# Antibody swaps against a bacterial DUF2493 domain-containing protein

Target sequence: MRVFVCGGRGFTDRESLRSALDRIASGARIDVVIHGDAAGADRLAGEWARLSGIRELAFPADWERHGRAAGPIRNRRMLVEGEPDLVVAFPGGRGTANMMRQARAAGVPVLEPITASGETSGR

Starting Fv, numbered sequentially along each chain: VH: QVQLVQSGAEVKKPGSSVKVSCKASGYTFTSYLISWVRQAPGQGLEYLGYIDPDLGYTNYNDKFKGRVTITADKSTSTAYMELSSLRSEDTAVYYCARGSFPRRYNSFDVWGQGTMVTVSS VL: DVVMTQSPLSLPVTLGQPASISCRSSQSVVLSKGRTYLYWFQQRPGQSPRRLIYKVSNRSSGVPDRFSGSGSGTDFTLKISRVEAEDVGVYYCMQGAQLPYTFGQGTKLEIK

Computed backbone of the complex, before any changes:
Amino acid sequence: MRVFVCGGRGFTDRESLRSALDRIASGARIDVVIHGDAAGADRLAGEWARLSGIRELAFPADWERHGRAAGPIRNRRMLVEGEPDLVVAFPGGRGTANMMRQARAAGVPVLEPITASGETSGR
Amino acid sequence: QVQLVQSGAEVKKPGSSVKVSCKASGYTFTSYLISWVRQAPGQGLEYLGYIDPDLGYTNYNDKFKGRVTITADKSTSTAYMELSSLRSEDTAVYYCARGSFPRRYNSFDVWGQGTMVTVSS
Amino acid sequence: DVVMTQSPLSLPVTLGQPASISCRSSQSVVLSKGRTYLYWFQQRPGQSPRRLIYKVSNRSSGVPDRFSGSGSGTDFTLKISRVEAEDVGVYYCMQGAQLPYTFGQGTKLEIK
């Protein structure tokens, strides 16, 4: 299973992310963790992958080349070239919302393991 | 019915450029990738690159060393492929093909009729 | 780049007889379980290529059931159970697992 992780650059809840990804990995083999190489959720997902012995694939946005469109272009590139089976979205802003919209339009399942009313009310 | 209709044959001199058009109809242009493939006379197929017409994102085969440029015009539902610094070995039929999006399972499901580009001195 | 190698390159066949074309990739074309990006195309004389098979064994819409694809890992096969006159042309395998996408050399099928 190829898992793409996204979320806000300000997302710092390492234990909630670890718990969610551990739970996903217990249900199916994860072959690669894909992320946008940004701060926050992306960085934490990369750390989790390295600690878990799972291959990592980064898709950084090219702000110099694409300006304001760099986020949406990177997200499309991940869908076309990364070929995710699942998007795992942690709390985030417009970039995360864009990723979820693109994934759903592409028929890729989206999982939000942490919600405002969620059972993942960690510390 | 989904169609890709390409511009007509061209004869070019070495060192010049060619721009081939590919007009799409019968589907939502921005929902699919457009890829370009060429075929030299008596030879096999060679992939050039693709464009995402919605966002303008492209990916090119490095073999062409920046000589290829793929663009799209959403208002006319038309993709373009430009190949610069033409050489005699660029003589080929150039095809556009509809790529897979949202899922890659439908790659190259519809092809244009081809555009013959002849490069001769 | 992933090199795709077809065999044979020339395939004379008697009408009504079976035909088999082999395709081998220099690297795995499997992205994950159930995601093997191996395709087959047919190019009839004077025409654009037409997709026959996607993801190893799935026939495209309108492709007769006498065409079948199989294989795994790096070794793939296109079979025609009973060759008809309209099957004359060149057959290409393609990998879509890694960019740039690459094609086999082609197999020219002829009626003898």

All structures and binding effects here are computed, not measured.

## VH L33M/D52Y/P102L/R104F

VH L33 and P102 touch target V80 and A106, while VH D52 and R104 form salt bridges with target R76 and E83. If the binder takes on these swaps, its engagement will likely be greatly impaired. No reliable pose emerges, though losing charge pairing may contribute. The starting Fv remains the template, our best design so far.

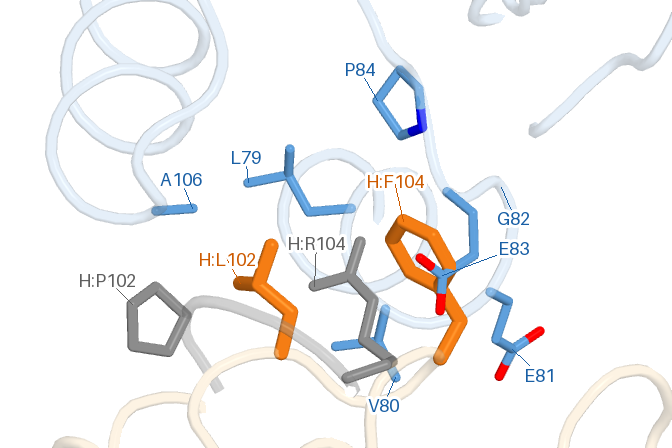
VH R104F/P102L overlaid on the template pose near target V80, E83 and A106, with old side chains gray, new ones orange and target residues blue. Dashes in these pictures mark polar contacts in a single prediction; the text goes by what most predictions agree on, which may be fewer bonds.

## VH D52E/D54N and VL S32D/L99N

Both VH aspartates pair with target R76; VL S32 and L99 touch target R2 and E81. These swaps sharply reduce predicted affinity. The pose is uncertain, but altered reach and charge around target R76 could matter.

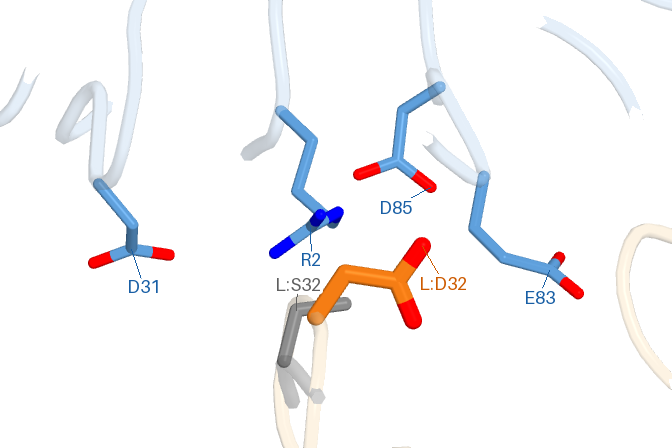
VL S32D overlaid on the template pose near target R2, E83 and D85.

## VH Y50V/L55S and VL L31R/L99Y

VH Y50 and L55 cover target helix residues I73, R76, V80 and E81; the VL leucines touch target R2, E81 and E83. The expected outcome for engagement is a large loss. Without a dependable pose, repulsion between VL R31 and target R2 is only a possibility.

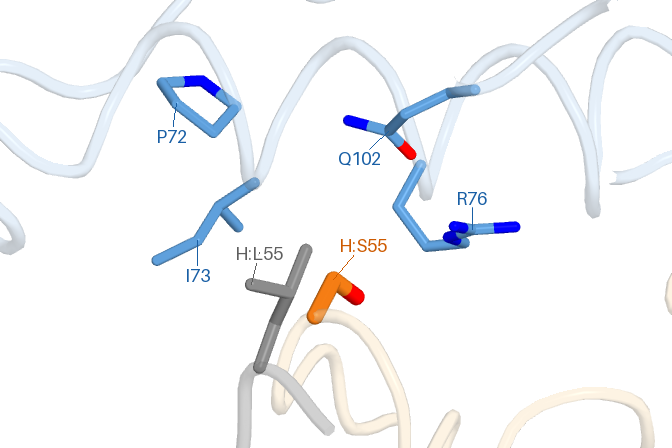
VH L55S beside target P72, I73 and R76.

## VH D52E/R104K and VL S32K/Y37W

VH D52 pairs with target R76, VH R104 and VL Y37 hold target E83, and VL S32 touches target R2. With these swaps, engagement will likely be impaired. New contacts are unresolved; the VH swaps conserve charge but may disturb salt-bridge geometry.

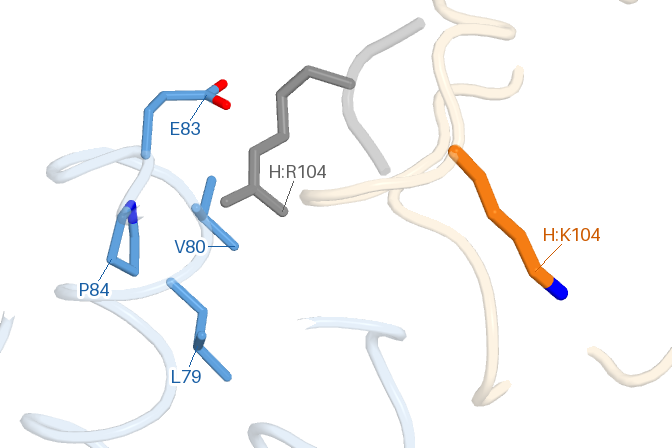
VH R104K overlaid on the template pose near target V80 and E83.

## VH L55M/F101W/R104W

VH L55 and F101 flank target R76, and VH R104 bonds to target V80 and E83. The swaps greatly reduce modelled affinity. No trustworthy pose results, perhaps because the tryptophans crowd CDR-H3.

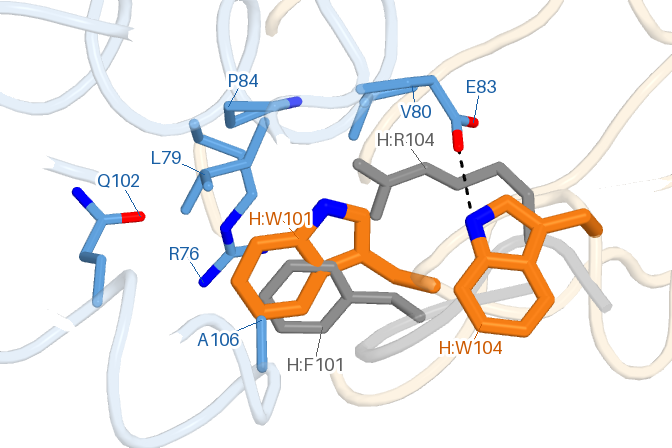
VH R104W/F101W near target R76, L79 and E83.

## VH P102L/R103L/R104I

VH P102 rests on target A106, VH R103 grazes target A106 and G107, and VH R104 pairs with target E83. The predicted outcome is a large loss of engagement. The pose is unresolved, but an entirely nonpolar loop tip plausibly suits this acidic patch poorly.

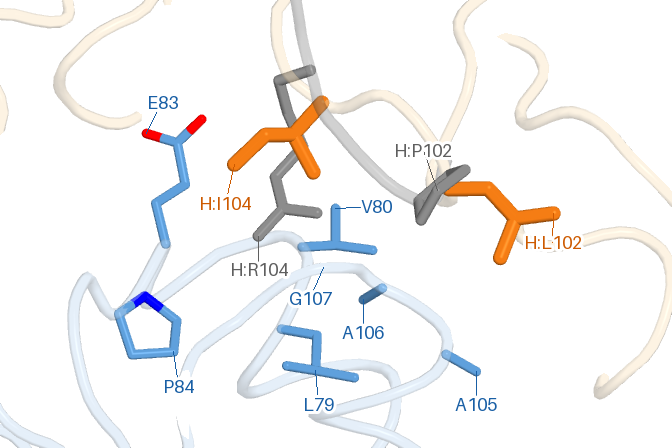
VH R104I/P102L near target V80, E83 and A106.

## VH Y50H/P102I/R103K and VL S32W

VH Y50 hydrogen-bonds to target E81, VH P102 and R103 lie by target A106, and VL S32 meets target R2. If the binder adopts these swaps, engagement will likely be much weaker. No reliable contacts are available to explain why.

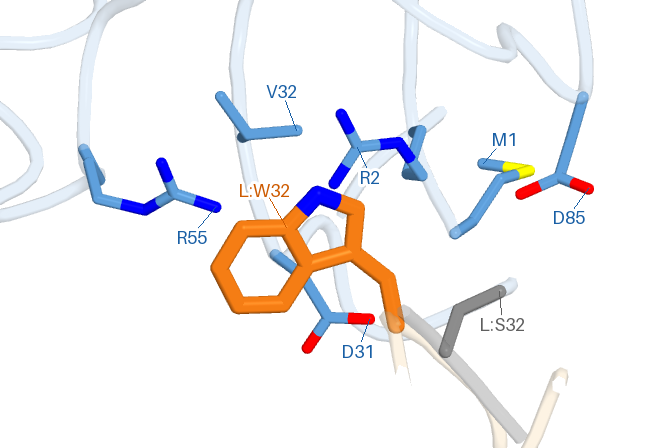
VL S32W overlaid on the template pose near target R2, D31 and D85.

## VH G99Q/F101I and VL R35K/Y37L

VH G99 has no stable contact, and VH F101 touches target R76, L79 and A106. VL Y37 hydrogen-bonds to target E83, while VL R35 bridges target E83 and D85 but sits near the positive R2. The swaps enhance predicted affinity, and this design becomes the template.

VL K35 keeps the salt bridge to target D85 and a bond to the E83 backbone without approaching R2. VL L37 rests against target E83, VH I101 touches target R76 and V80, and VH Q99 makes no lasting contact. Reduced repulsion is a plausible benefit, although no swap is tested alone.

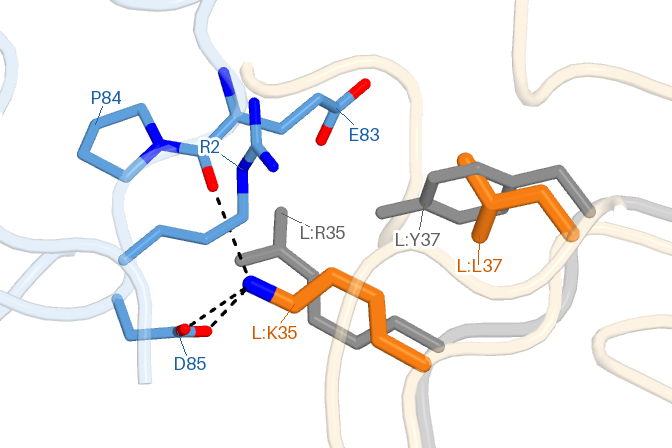
VL R35K/Y37L beside target R2, E83 and D85.

## VH S107L and VL K33D/L37Y

VH S107 has no regular partner, VL K33 brushes target D31, and VL L37 touches target E83. The computed outcome for engagement is a large loss. The pose is uncertain, though VL D33 could repel target D31.

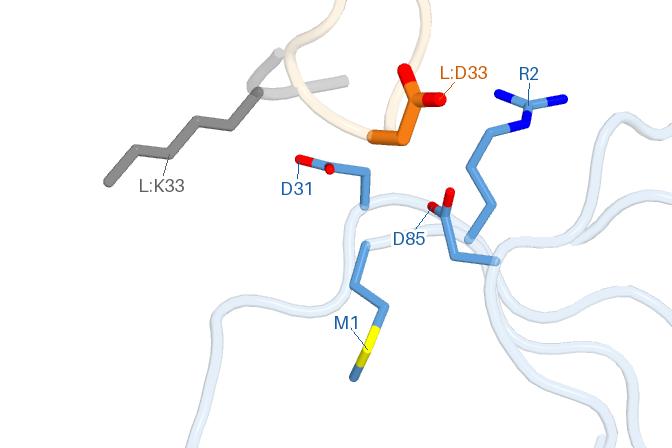
VL K33D overlaid on the template pose near target R2, D31 and D85.

## VH Y57V/R103Y/R104H

VH Y57 lies on target I73 and R77. In this template, VH R103 pairs with target E83, leaving VH R104 without a steady partner. With these swaps, engagement will likely be roughly preserved, and the template stays.

VH Y103 trades the salt bridge for packing on target D85 and G107 through P109. VH H104 reaches target A106, and VH V57 touches target I73, R76 and R77, while VH L55 and I101 lose some helix packing. Gains and losses may cancel.

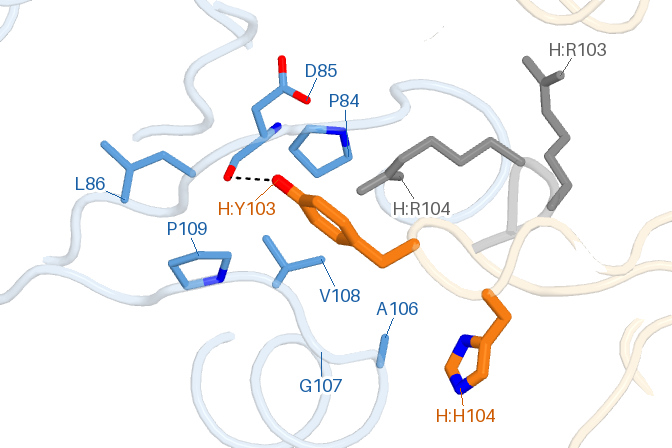
VH R103Y/R104H near target D85, A106 and V108, with the template overlaid on the new pose.

## VH Y50L/P102L/R104S

VH Y50 touches target V80 and hydrogen-bonds to E81, VH P102 touches target V108, and VH R104 lacks a steady contact. The swaps greatly enhance predicted affinity, giving a new template.

VH L102 spreads across target L79, E83, A106 and V108, and VH S104 hydrogen-bonds to target E83 through both backbone and side chain. VH L50 loses contact, but VH Y57 extends its packing to target R76, V80 and E81. Leucine probably fills a largely nonpolar patch while serine fits closely against the glutamate. VH P102L also appears in earlier losing designs, so its context seems important.

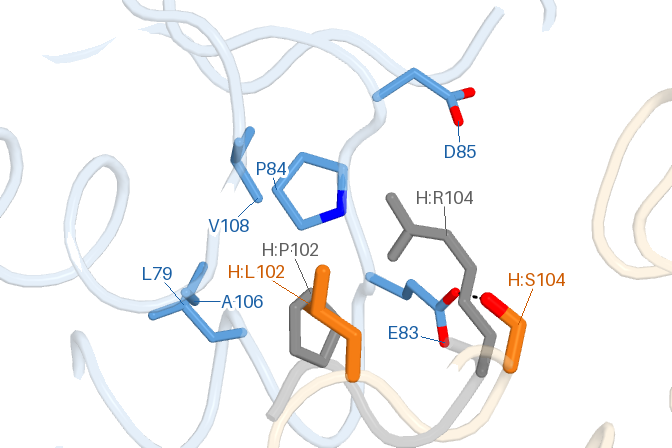
VH P102L/R104S beside target L79, E83, A106 and V108.

## VH N59S/R103K and VL K35R

VH N59 skims target E81, VH R103 hydrogen-bonds to the backbone of target V80 and E81, and VL K35 bridges target E83 and D85. The expected outcome for engagement is a loss.

VH K103 lets go of target E81, and VL R35 adds contact with target E83 but again approaches R2. Lysine's more limited hydrogen bonding, renewed repulsion, or both may be responsible.

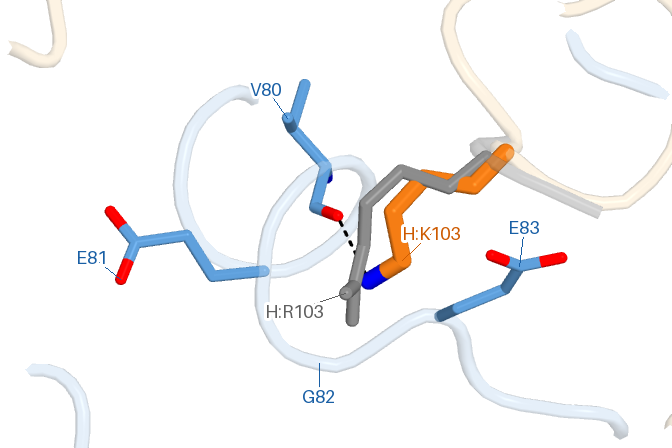
VH R103K beside target V80, E81 and E83.

## VH L102P/S104R/S107L

VH L102 covers the patch around target L79 and V108, VH S104 bonds to target E83, and VH S107 has no stable contact. If the binder takes on these swaps, engagement will likely be severely impaired.

VH P102 reaches only target L79 and V80, VH R104 and L107 find no steady partner, and VL K35 loses its bridge to target E83. This suggests that the VH leucine and serine help seat neighbouring residues too, although VH S107L may share the blame.

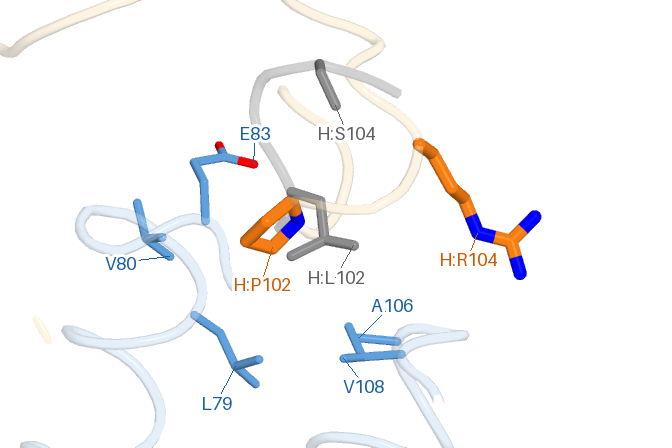
VH L102P/S104R near target L79, E83 and V108.

## VH L55I/Y57E/S104T

VH L55 touches target P72 and R76, VH Y57 lies along the target helix from I73 to E81, and VH S104 bonds to target E83. The swaps strongly reduce computed affinity. No dependable pose emerges; glutamate may sacrifice the ring's packing and repel target E81.

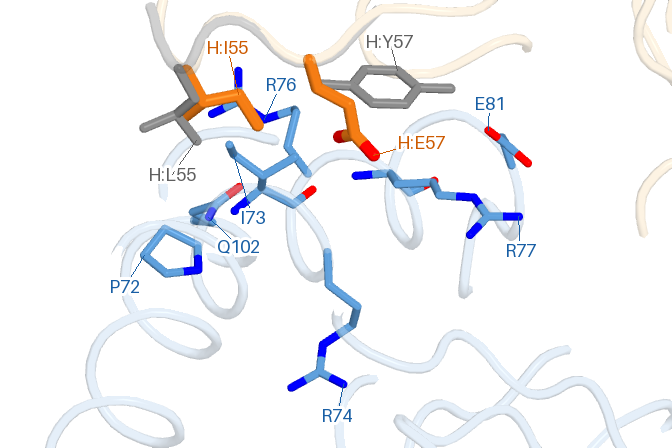
VH Y57E/L55I overlaid on the template pose near target I73, R76, R77 and E81.

## VH L33I/Y57F and VL S32R/L99I

VH L33 touches target V80, VH Y57 hydrogen-bonds to target E81, and VL S32 and L99 touch target R2 and E81. The modelled outcome for engagement is a large loss.

VH I33 keeps its contact, and VH F57 retains most packing but lacks the bonding hydroxyl. VL R32 gains salt bridges to target E83 and D85 yet sits near R2, which VL L31 releases. VL I99 only grazes target E81. The added bridges apparently cannot offset these costs.

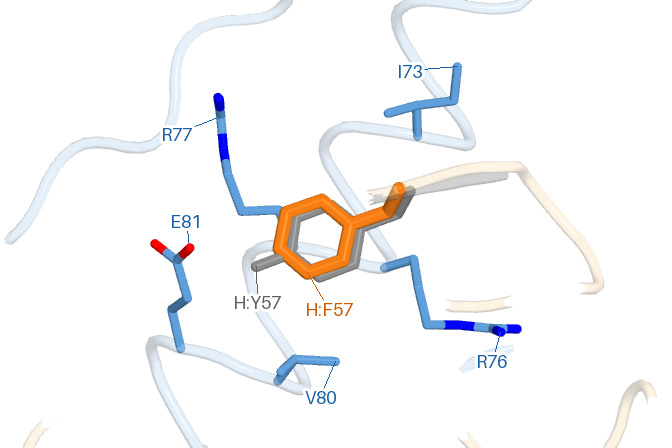
VH Y57F beside target I73, R77, V80 and E81.

## VH L102N/S104R and VL S32L/K35H

VH L102 covers the nonpolar patch, VH S104 bonds to target E83, VL S32 touches target R2, and VL K35 bridges target E83 and D85. With these swaps, engagement will likely be greatly impaired.

VH N102 contacts only target A106, and VL H35 disengages. VH R104 and VL L32 reach target D85, while VH R103 leaves target E81 to pair with E83. Lost nonpolar packing and lysine bridges probably outweigh these gains.

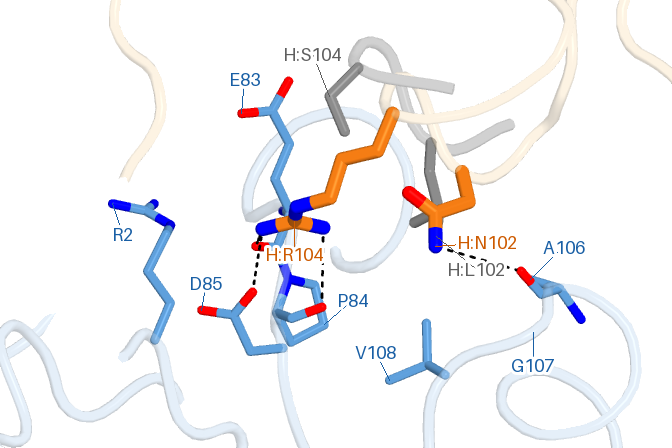
VH L102N/S104R near target E83, D85, A106 and V108.

## What the predictions favor

The best design carries VH Y50L/G99Q/F101I/P102L/R104S and VL R35K/Y37L, and is predicted to bind far better than the starting Fv.

Its sequence: VH: QVQLVQSGAEVKKPGSSVKVSCKASGYTFTSYLISWVRQAPGQGLEYLGLIDPDLGYTNYNDKFKGRVTITADKSTSTAYMELSSLRSEDTAVYYCARQSILRSYNSFDVWGQGTMVTVSS VL: DVVMTQSPLSLPVTLGQPASISCRSSQSVVLSKGKTLLYWFQQRPGQSPRRLIYKVSNRSSGVPDRFSGSGSGTDFTLKISRVEAEDVGVYYCMQGAQLPYTFGQGTKLEIK

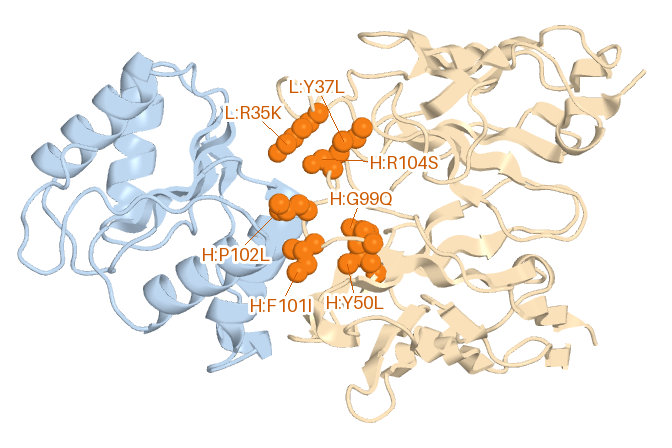
The final complex, with the target pale blue, the binder pale orange and side chains that differ from the start as orange spheres.

Along the target helix, the predictions favor aspartate at VH 52 opposite target R76, and tyrosine at VH 57 for broad packing and a hydrogen bond to target E81. Leucines at VH 33, VH 55 and VL 99 surround them. In CDR-H3, they favor aliphatic VH I101 and L102 around target L79, followed by VH R103 for backbone hydrogen bonds and small, polar VH S104 for target E83. VL K35 suits target E83 and D85, while uncharged VL L31 and S32 accommodate target R2.

The predictions disfavor designs that put positive charge close to target R2, remove the VH 57 hydroxyl, replace VH L102 with proline or asparagine, or make the CDR-H3 tip wholly nonpolar. Because every design combines swaps, each single-position preference remains an inference.